Design review of a nanobody against a helix-turn-helix domain protein from Neisseriales

Target sequence: MPKRNLLKLSPLPIEARFALEALGERITQARKERRLSQREVAEMLGISKTTYVSIEHGRDSAQIGHYARAVWLLDVPGTFLPVPEDDVLALEKGKP

Starting nanobody (VHH): EVQLVESGGGLVQAGGSLRLSCVASGIIIEYAAIAWYRQPPGNERDWVATIISGSIHYADSVKGRFTVSRDNAKNTLYLQMNSLEPEDTATYYCWDIRRNIWGQGTLVTVSS

Computed backbone of the complex, before any changes:
Amino acid sequence: MPKRNLLKLSPLPIEARFALEALGERITQARKERRLSQREVAEMLGISKTTYVSIEHGRDSAQIGHYARAVWLLDVPGTFLPVPEDDVLALEKGKP
Amino acid sequence: EVQLVESGGGLVQAGGSLRLSCVASGIIIEYAAIAWYRQPPGNERDWVATIISGSIHYADSVKGRFTVSRDNAKNTLYLQMNSLEPEDTATYYCWDIRRNIWGQGTLVTVSS
């Protein structure tokens, strides 16, 4: 069954789909490491639980901004939003 | 080193009020993602409230009774607890979500 995406988009190439699913899995593991429920994270991010679950499943219909918020909140390593360490250290005055 | 230190706990009668403080060092609390959690005696931790980028969310059990506020000059987060009930008895913790760092906790006991 095709996904419930209302736009007429081609399915993602398999490698891109696996990349999103891997990102969703990393987000899932970071949440579990903190012993947070999906509902709790969704409330913290100000989005519906359904939207958050889509992110953990790596759905291509979920907004990239929601992925970025989840990655940021849960400090997910090795993500598509890397900041070079030197830049981070220079910009993070007042953080250990 | 990042540290969070809770204070302001104590014994209070049902219907009373109490304000908890969470003093941060090693981070700027204004830009942090911080949650209040509580652990009732013999039970698991329960989420109470979260503040992220000025957006505050509360657990249903405390909405309308508890208020989160922040004093950026003192690098301190507050939890104002009003209309306290015996079920609010717990050790209250503040938690830096991103860094996964917990404070030591402050005990609140609400008597009948």

The site is mostly helical, with the target's M44, W72 and L73 offering nonpolar surface among the charged R34, E40, E43 and D75. The nanobody meets it with all three CDRs and with framework residues Y37 and W47. Numbering runs sequentially along each chain and follows no antibody scheme. All structures and binding effects here come from computation, and none has been measured. Each trial makes swaps in the reference, meaning the best nanobody so far, and is judged against it.

Trial 1 is I28L/R98L. I28 in CDR1 only grazes the target's K93. R98 in CDR3 hydrogen bonds through its backbone to the target's R34, bonds to the backbone of W72, packs against W72 and L73, and forms a salt bridge with D75. The predicted effect on binding is a large reduction. No reliable pose emerges. Leucine has neither arginine's charge nor its side-chain hydrogen bonding, which makes R98L the likelier cause, though the swaps are not separated.

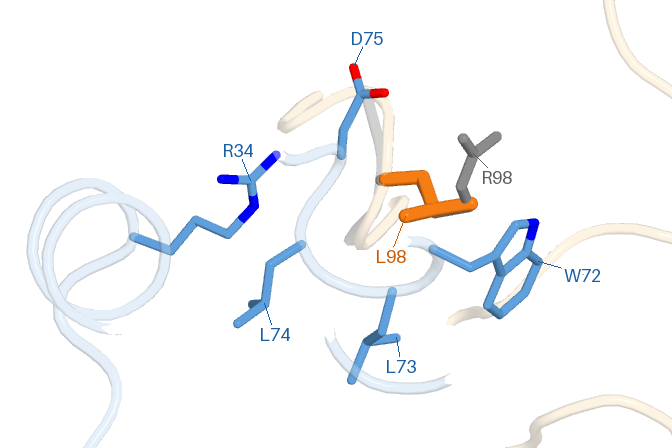
R98L laid onto the reference pose near target R34, W72, L73, L74 and D75, with the old side chain gray, the new one orange and target residues blue. Throughout, dashed lines are the polar contacts of just the one model drawn; the text follows the consensus of the predictions, so the two can differ.

Trial 2 is G26S/I97L. G26 in CDR1 has no lasting contact, while I97 in CDR3 makes a backbone hydrogen bond to the target's R34 and packs against M44 and L73. Predicted affinity worsens. S26 stays clear of the target and L97 keeps the same partners, but the pose shifts. The contacts do not explain the loss, although leucine's different branching may alter the fit.

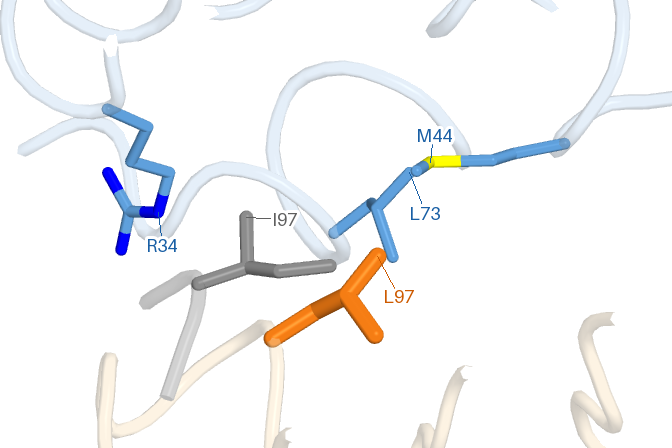
I97L with target R34, M44 and L73.

Trial 3 is I28T/R98Q, replacing the isoleucine at the edge of the target's K93 and the arginine paired with its D75. Binding is expected to be weaker. The variant has no dependable pose to inspect. Glutamine can hydrogen bond but is shorter and neutral, so the lost charge pair is a plausible cause.

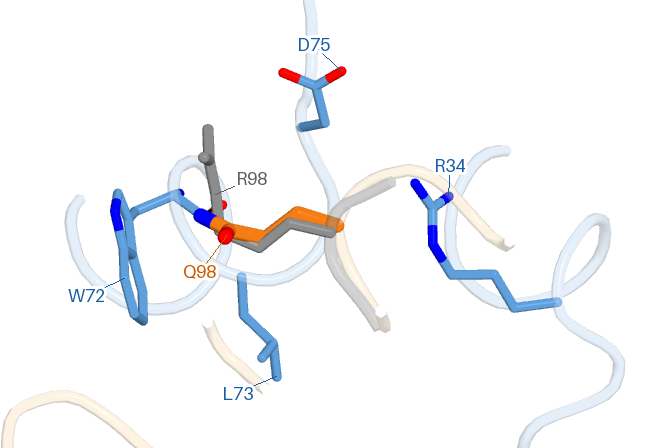
R98Q with target R34, W72, L73 and D75.

Trial 4 is T50Q/W95Y. T50 in CDR2 packs against the target's M44, and W95 in CDR3 against its R34 and L36. The pair helps predicted binding and becomes the reference. Q50 keeps M44 and adds a hydrogen bond to the backbone of the target's E43. Y95 only brushes R34 and L36, and the nanobody's W47 loses its packing on E43. Glutamine's longer reach or the smaller ring at 95 could account for the gain.

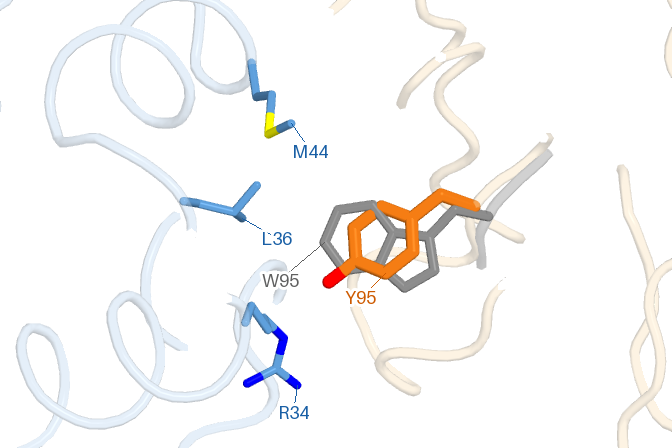
W95Y with target R34, L36 and M44.

Trial 5 is I97M/N100D, both in CDR3. I97 rests on the target's M44 and L73, and N100 on its R34. The modelled effect is a steep drop in binding, with no convincing pose. An aspartate near R34 might seem attractive, but any benefit is outweighed. Flexible methionine may fill the nonpolar patch less well than branched isoleucine.

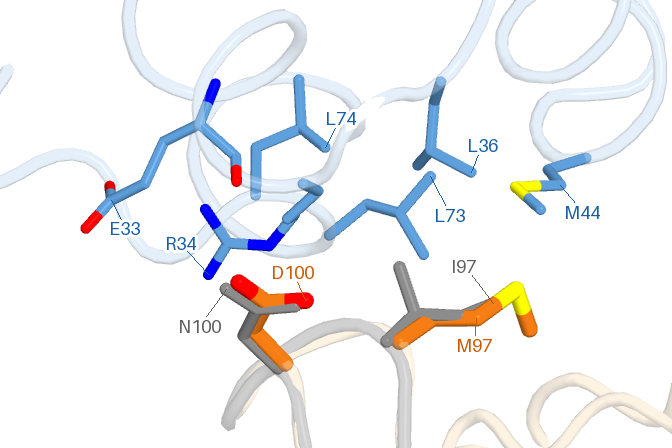
I97M/N100D laid onto the reference pose near target E33, R34, L36, M44, L73 and L74.

Trial 6 is A33Y/N100W. A33 in CDR1 packs against the target's W72, and N100 against its R34. Computed affinity is far worse, and the binding position becomes uncertain. Both swaps put large rings where small side chains already reach the target, so crowding at either is plausible.

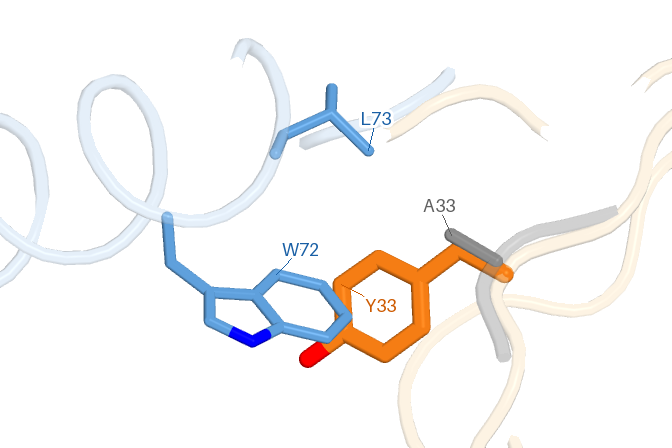
A33Y laid onto the reference pose near target W72 and L73.

Trial 7 is Y95W/R98I. Y95 lightly touches the target's R34 and L36, and R98 spans R34, W72, L73 and D75. Much weaker binding is expected, and no reliable pose is found. The starting nanobody docks with W95, so suspicion falls mainly on I98, which cannot pair with D75.

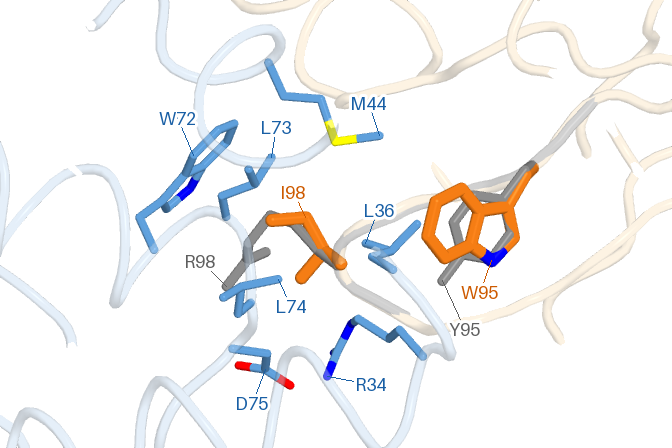
Y95W/R98I laid onto the reference pose near target R34, L36, M44, W72, L73, L74 and D75.

Trial 8 is A33P/Q50T. A33 sits against the target's W72, while Q50 touches M44 and bonds to the E43 backbone. Predicted binding barely changes, and the reference stays. P33 reaches the target's L73 as well as W72, and T50 keeps M44 without the hydrogen bond. The nanobody's W47 regains E43, and R98 adds packing against D75. Either these gains offset the lost bond, or the bond is worth little.

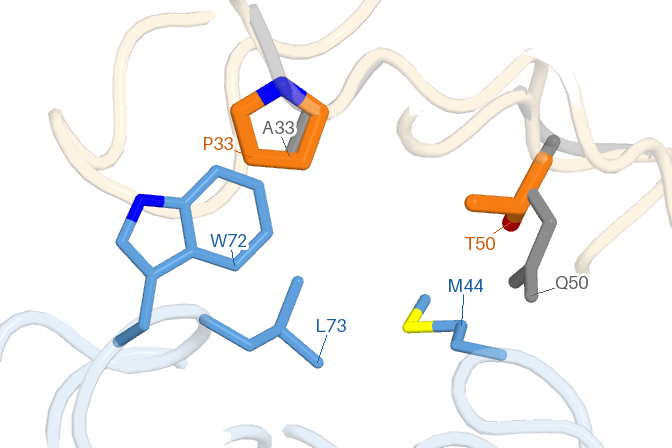
A33P/Q50T with target M44, W72 and L73, the reference laid onto the new pose.

Trial 9 is I52V/R98I. I52 in CDR2 packs against the target's M44, W72 and L73, and R98 shares the latter two while pairing with D75. The predicted effect is a large loss of binding, without a credible pose. Valine may thin the nonpolar packing, but R98I is shared with trial 7 and may be enough to explain both results.

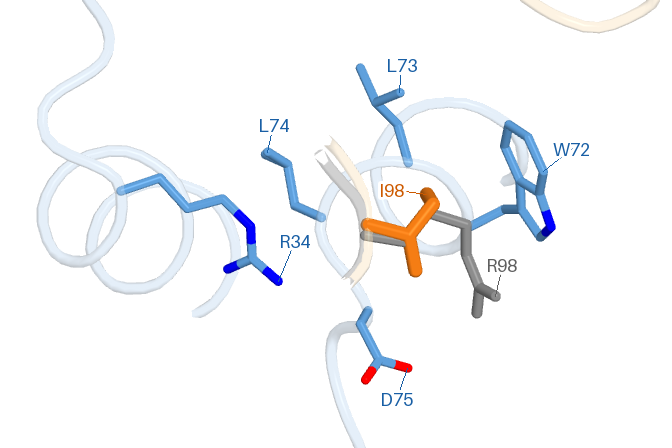
R98I laid onto the reference pose near target R34, W72, L73, L74 and D75.

Trial 10 is S53G/R98Q. S53 in CDR2 just reaches the target's W72, which R98 also contacts alongside its salt bridge to D75. Modelled affinity falls. Q98 keeps the hydrogen bonds to R34 and W72 and the packing on W72 and L73, but the salt bridge is gone. G53 has no stable contact, and the nanobody's W47 picks up E43. Since glutamine preserves so much else, the result points toward the charge at 98, though S53G may contribute.

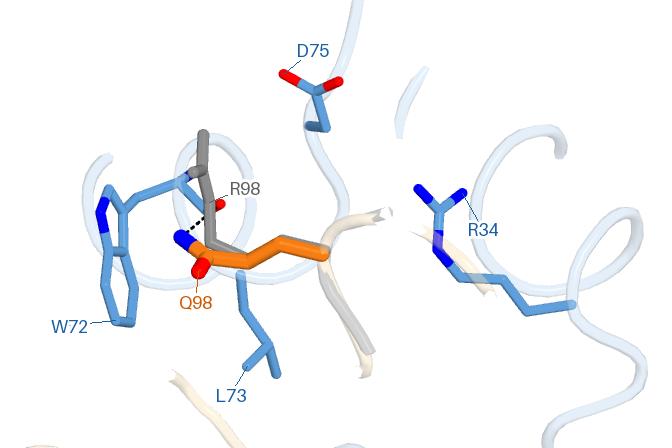
R98Q with target R34, W72, L73 and D75.

Trial 11 is I97Y/R99I. I97 packs against the target's M44 and L73, while R99 in CDR3 only skims its R34. Binding is expected to be far weaker, and the pose is unresolved. Tyrosine may be too bulky and polar for the space isoleucine fills, although losing R99 could also matter.

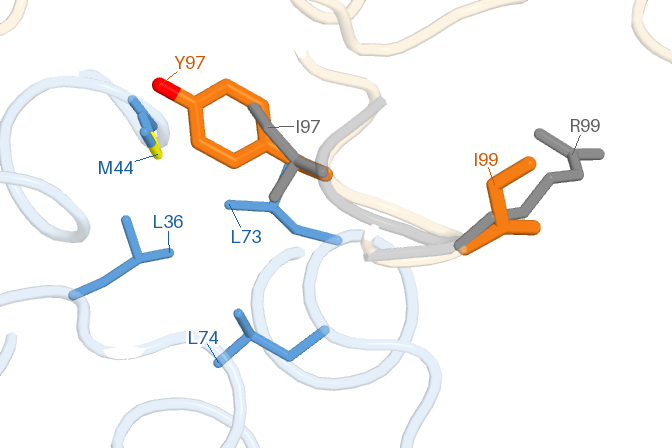
I97Y/R99I laid onto the reference pose near target L36, M44, L73 and L74.

Trial 12 is I97M/R98N, changing the neighbors that both hold the target's R34 by their backbones and both touch its L73. The pair badly hurts predicted binding and leaves no trustworthy pose. Asparagine is short and uncharged, and methionine reshapes the adjacent packing, so either could unseat CDR3.

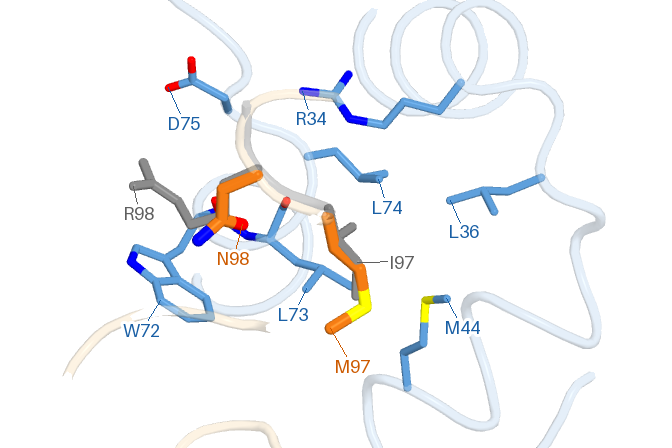
I97M/R98N laid onto the reference pose near target R34, L36, M44, W72, L73, L74 and D75.

Trial 13 is I97L/R98F, at the same residues, which together cover the target's R34, M44, W72, L73 and D75. The computed effect is a large reduction in binding, again without a firm pose. L97 still allows docking in trial 2, so F98 probably adds to the damage. Its ring might lie against W72 but offers D75 no charge.

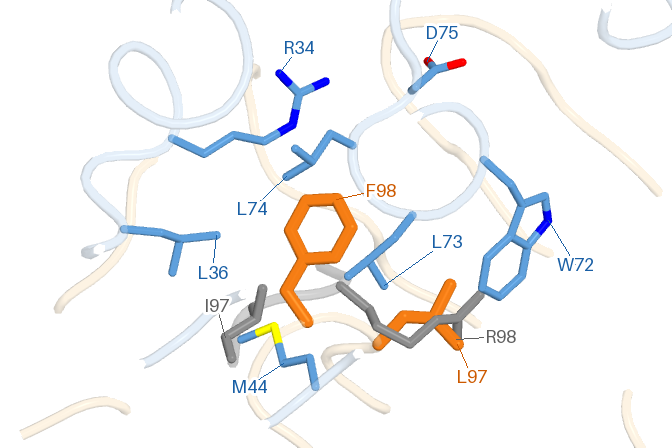
I97L/R98F with target R34, L36, M44, W72, L73, L74 and D75.

Trial 14 is Q50D/Y95F. Q50 contacts the target's M44 and E43 backbone, and Y95 grazes its R34 and L36. Predicted affinity is about the same, so the reference is kept. D50 loses the hydrogen bond and scarcely reaches M44, while F95 packs against R34. The changes may cancel, or neither the bond nor the tyrosine hydroxyl may matter much.

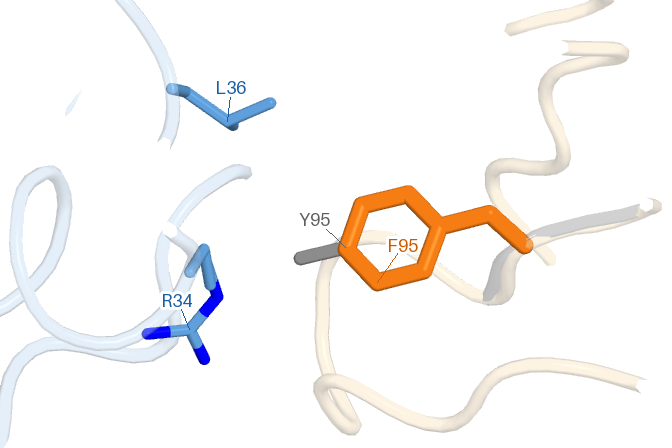
Y95F with target R34 and L36, the reference laid onto the new pose.

Trial 15 is A33V/I97Y. A33 touches the target's W72, and I97 its R34, M44 and L73. Far weaker binding is expected, with no secure pose. I97Y also appears in the large loss of trial 11, which supports a poor fit for the ring and leaves the effect of V33 unknown.

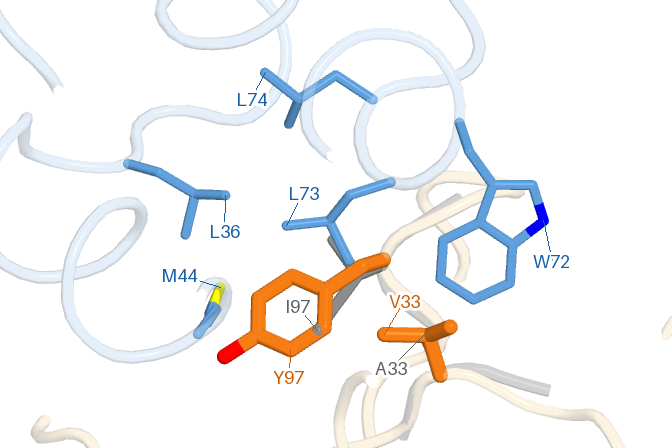
A33V/I97Y laid onto the reference pose near target L36, M44, W72, L73 and L74.

Trial 16 is Y95F/R99Y. Both old residues lightly touch the target's R34, and Y95 also brushes L36. The pair hurts modelled binding. F95 packs against R34 and L36, while Y99 makes no lasting contact. Trial 14 tolerates F95, so R99Y is the likelier cause, though losing such a faint contact hardly explains it.

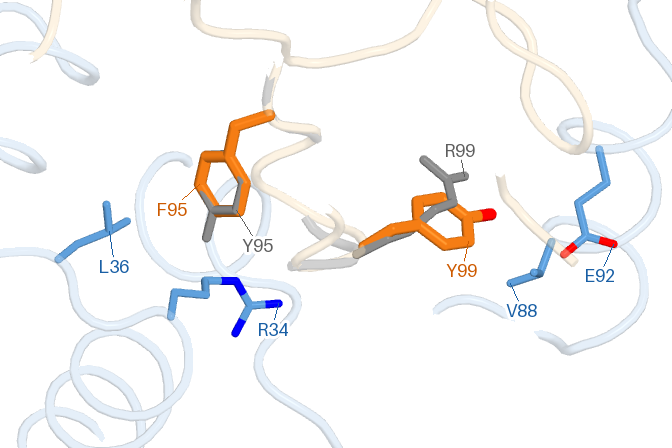
Y95F/R99Y with target R34, L36, V88 and E92, the reference laid onto the new pose.

Trial 17 is Q50L/S53L, both in CDR2. Q50 packs against the target's M44 and bonds to the E43 backbone, and S53 only grazes W72. The predicted effect on binding is an improvement, and this becomes the reference. L50 keeps M44 without the hydrogen bond, and L53 packs against W72. The nanobody's W47 now packs on and hydrogen bonds to the target's E43, although its D46 comes near the like-charged E40. Leucines plausibly suit these nonpolar partners, but neither can be credited alone.

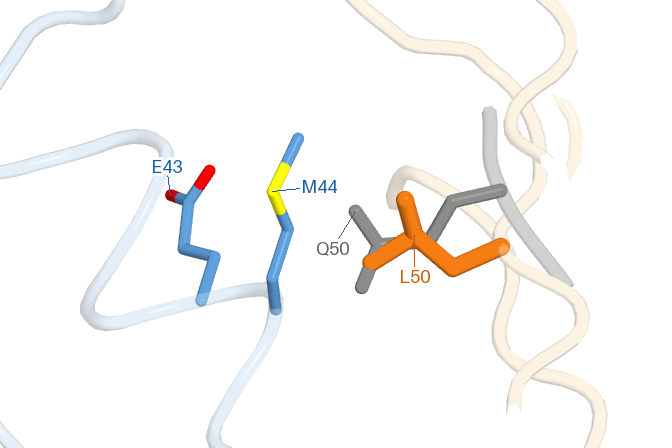
Q50L with target E43 and M44.

Trial 18 is I52L/L53G. I52 now rests on the target's M44, and L53 on its W72. Computed affinity is far worse. The pose shifts, L52 trades M44 for W72, and G53 has no steady partner. The nanobody's W47 loses its hydrogen bond to the target's E43, and relief of the repulsion between its D46 and the target's E40 does not compensate. CDR2 probably does better when it covers both nonpolar residues through these positions.

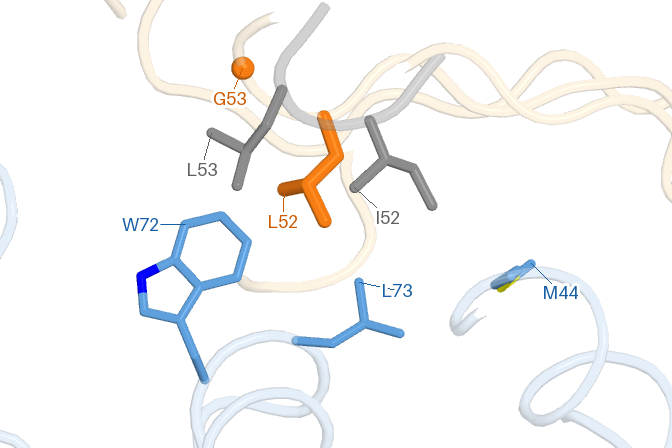
I52L/L53G with target M44, W72 and L73.

Trial 19 is A33Q/L50V. A33 packs against the target's W72, and L50 against its M44. Binding is expected to be weaker. Q33 and V50 keep those partners, so the contacts give no clear reason. Glutamine may be too large or polar beside W72, or valine may cover M44 less fully.

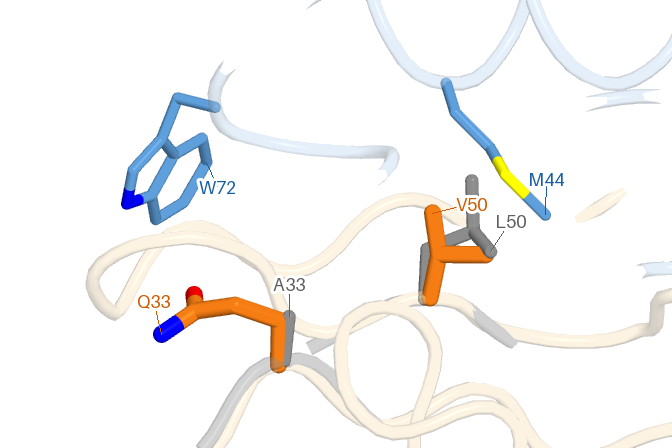
A33Q/L50V with target M44 and W72, the reference laid onto the new pose.

The best design is that of trial 17, which carries T50L/S53L/W95Y relative to the start. It is predicted to bind far better than the starting nanobody, with moderate confidence in the modelled interface.

Final nanobody: EVQLVESGGGLVQAGGSLRLSCVASGIIIEYAAIAWYRQPPGNERDWVALIILGSIHYADSVKGRFTVSRDNAKNTLYLQMNSLEPEDTATYYCYDIRRNIWGQGTLVTVSS

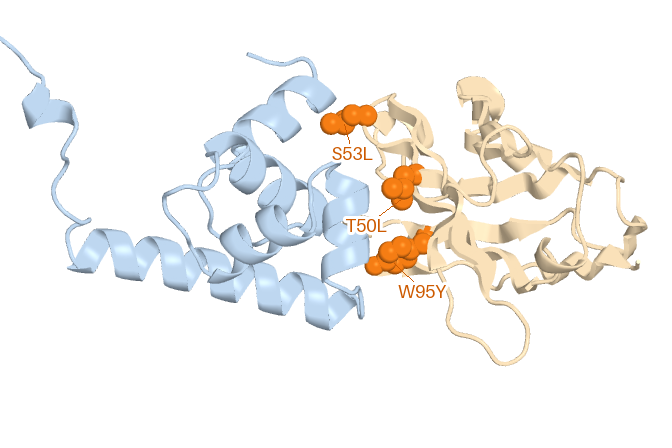
The whole final complex, with the target pale blue, the nanobody pale orange and side chains that differ from the start as orange spheres.

The predictions favor a nanobody that keeps I97 and R98 in CDR3. Their backbones hold the target's R34, isoleucine fits against M44 and L73, and arginine combines packing on W72 and L73 with a salt bridge to D75. Every variant that replaces either fares worse, even with leucine at 97 or glutamine at 98, although each also carries a second swap.

In CDR2 the predictions favor nonpolar side chains, with L50 and I52 on the target's M44 and L53 on its W72. Position 50 accepts polar residues too, but its hydrogen bond appears dispensable. Position 33 seems best kept compact, as alanine or perhaps proline, and 95 accommodates tyrosine or phenylalanine. In the framework, Y37 and W47 hydrogen bond to the target's E40 and E43, and D46 pairs with its R39 despite lying near E40. On the same evidence, avoid a neutral residue at 98, rings at 97, bulk at 33 and glycine at 53, and treat R99 and N100 cautiously, since no variant that changes them keeps its predicted affinity.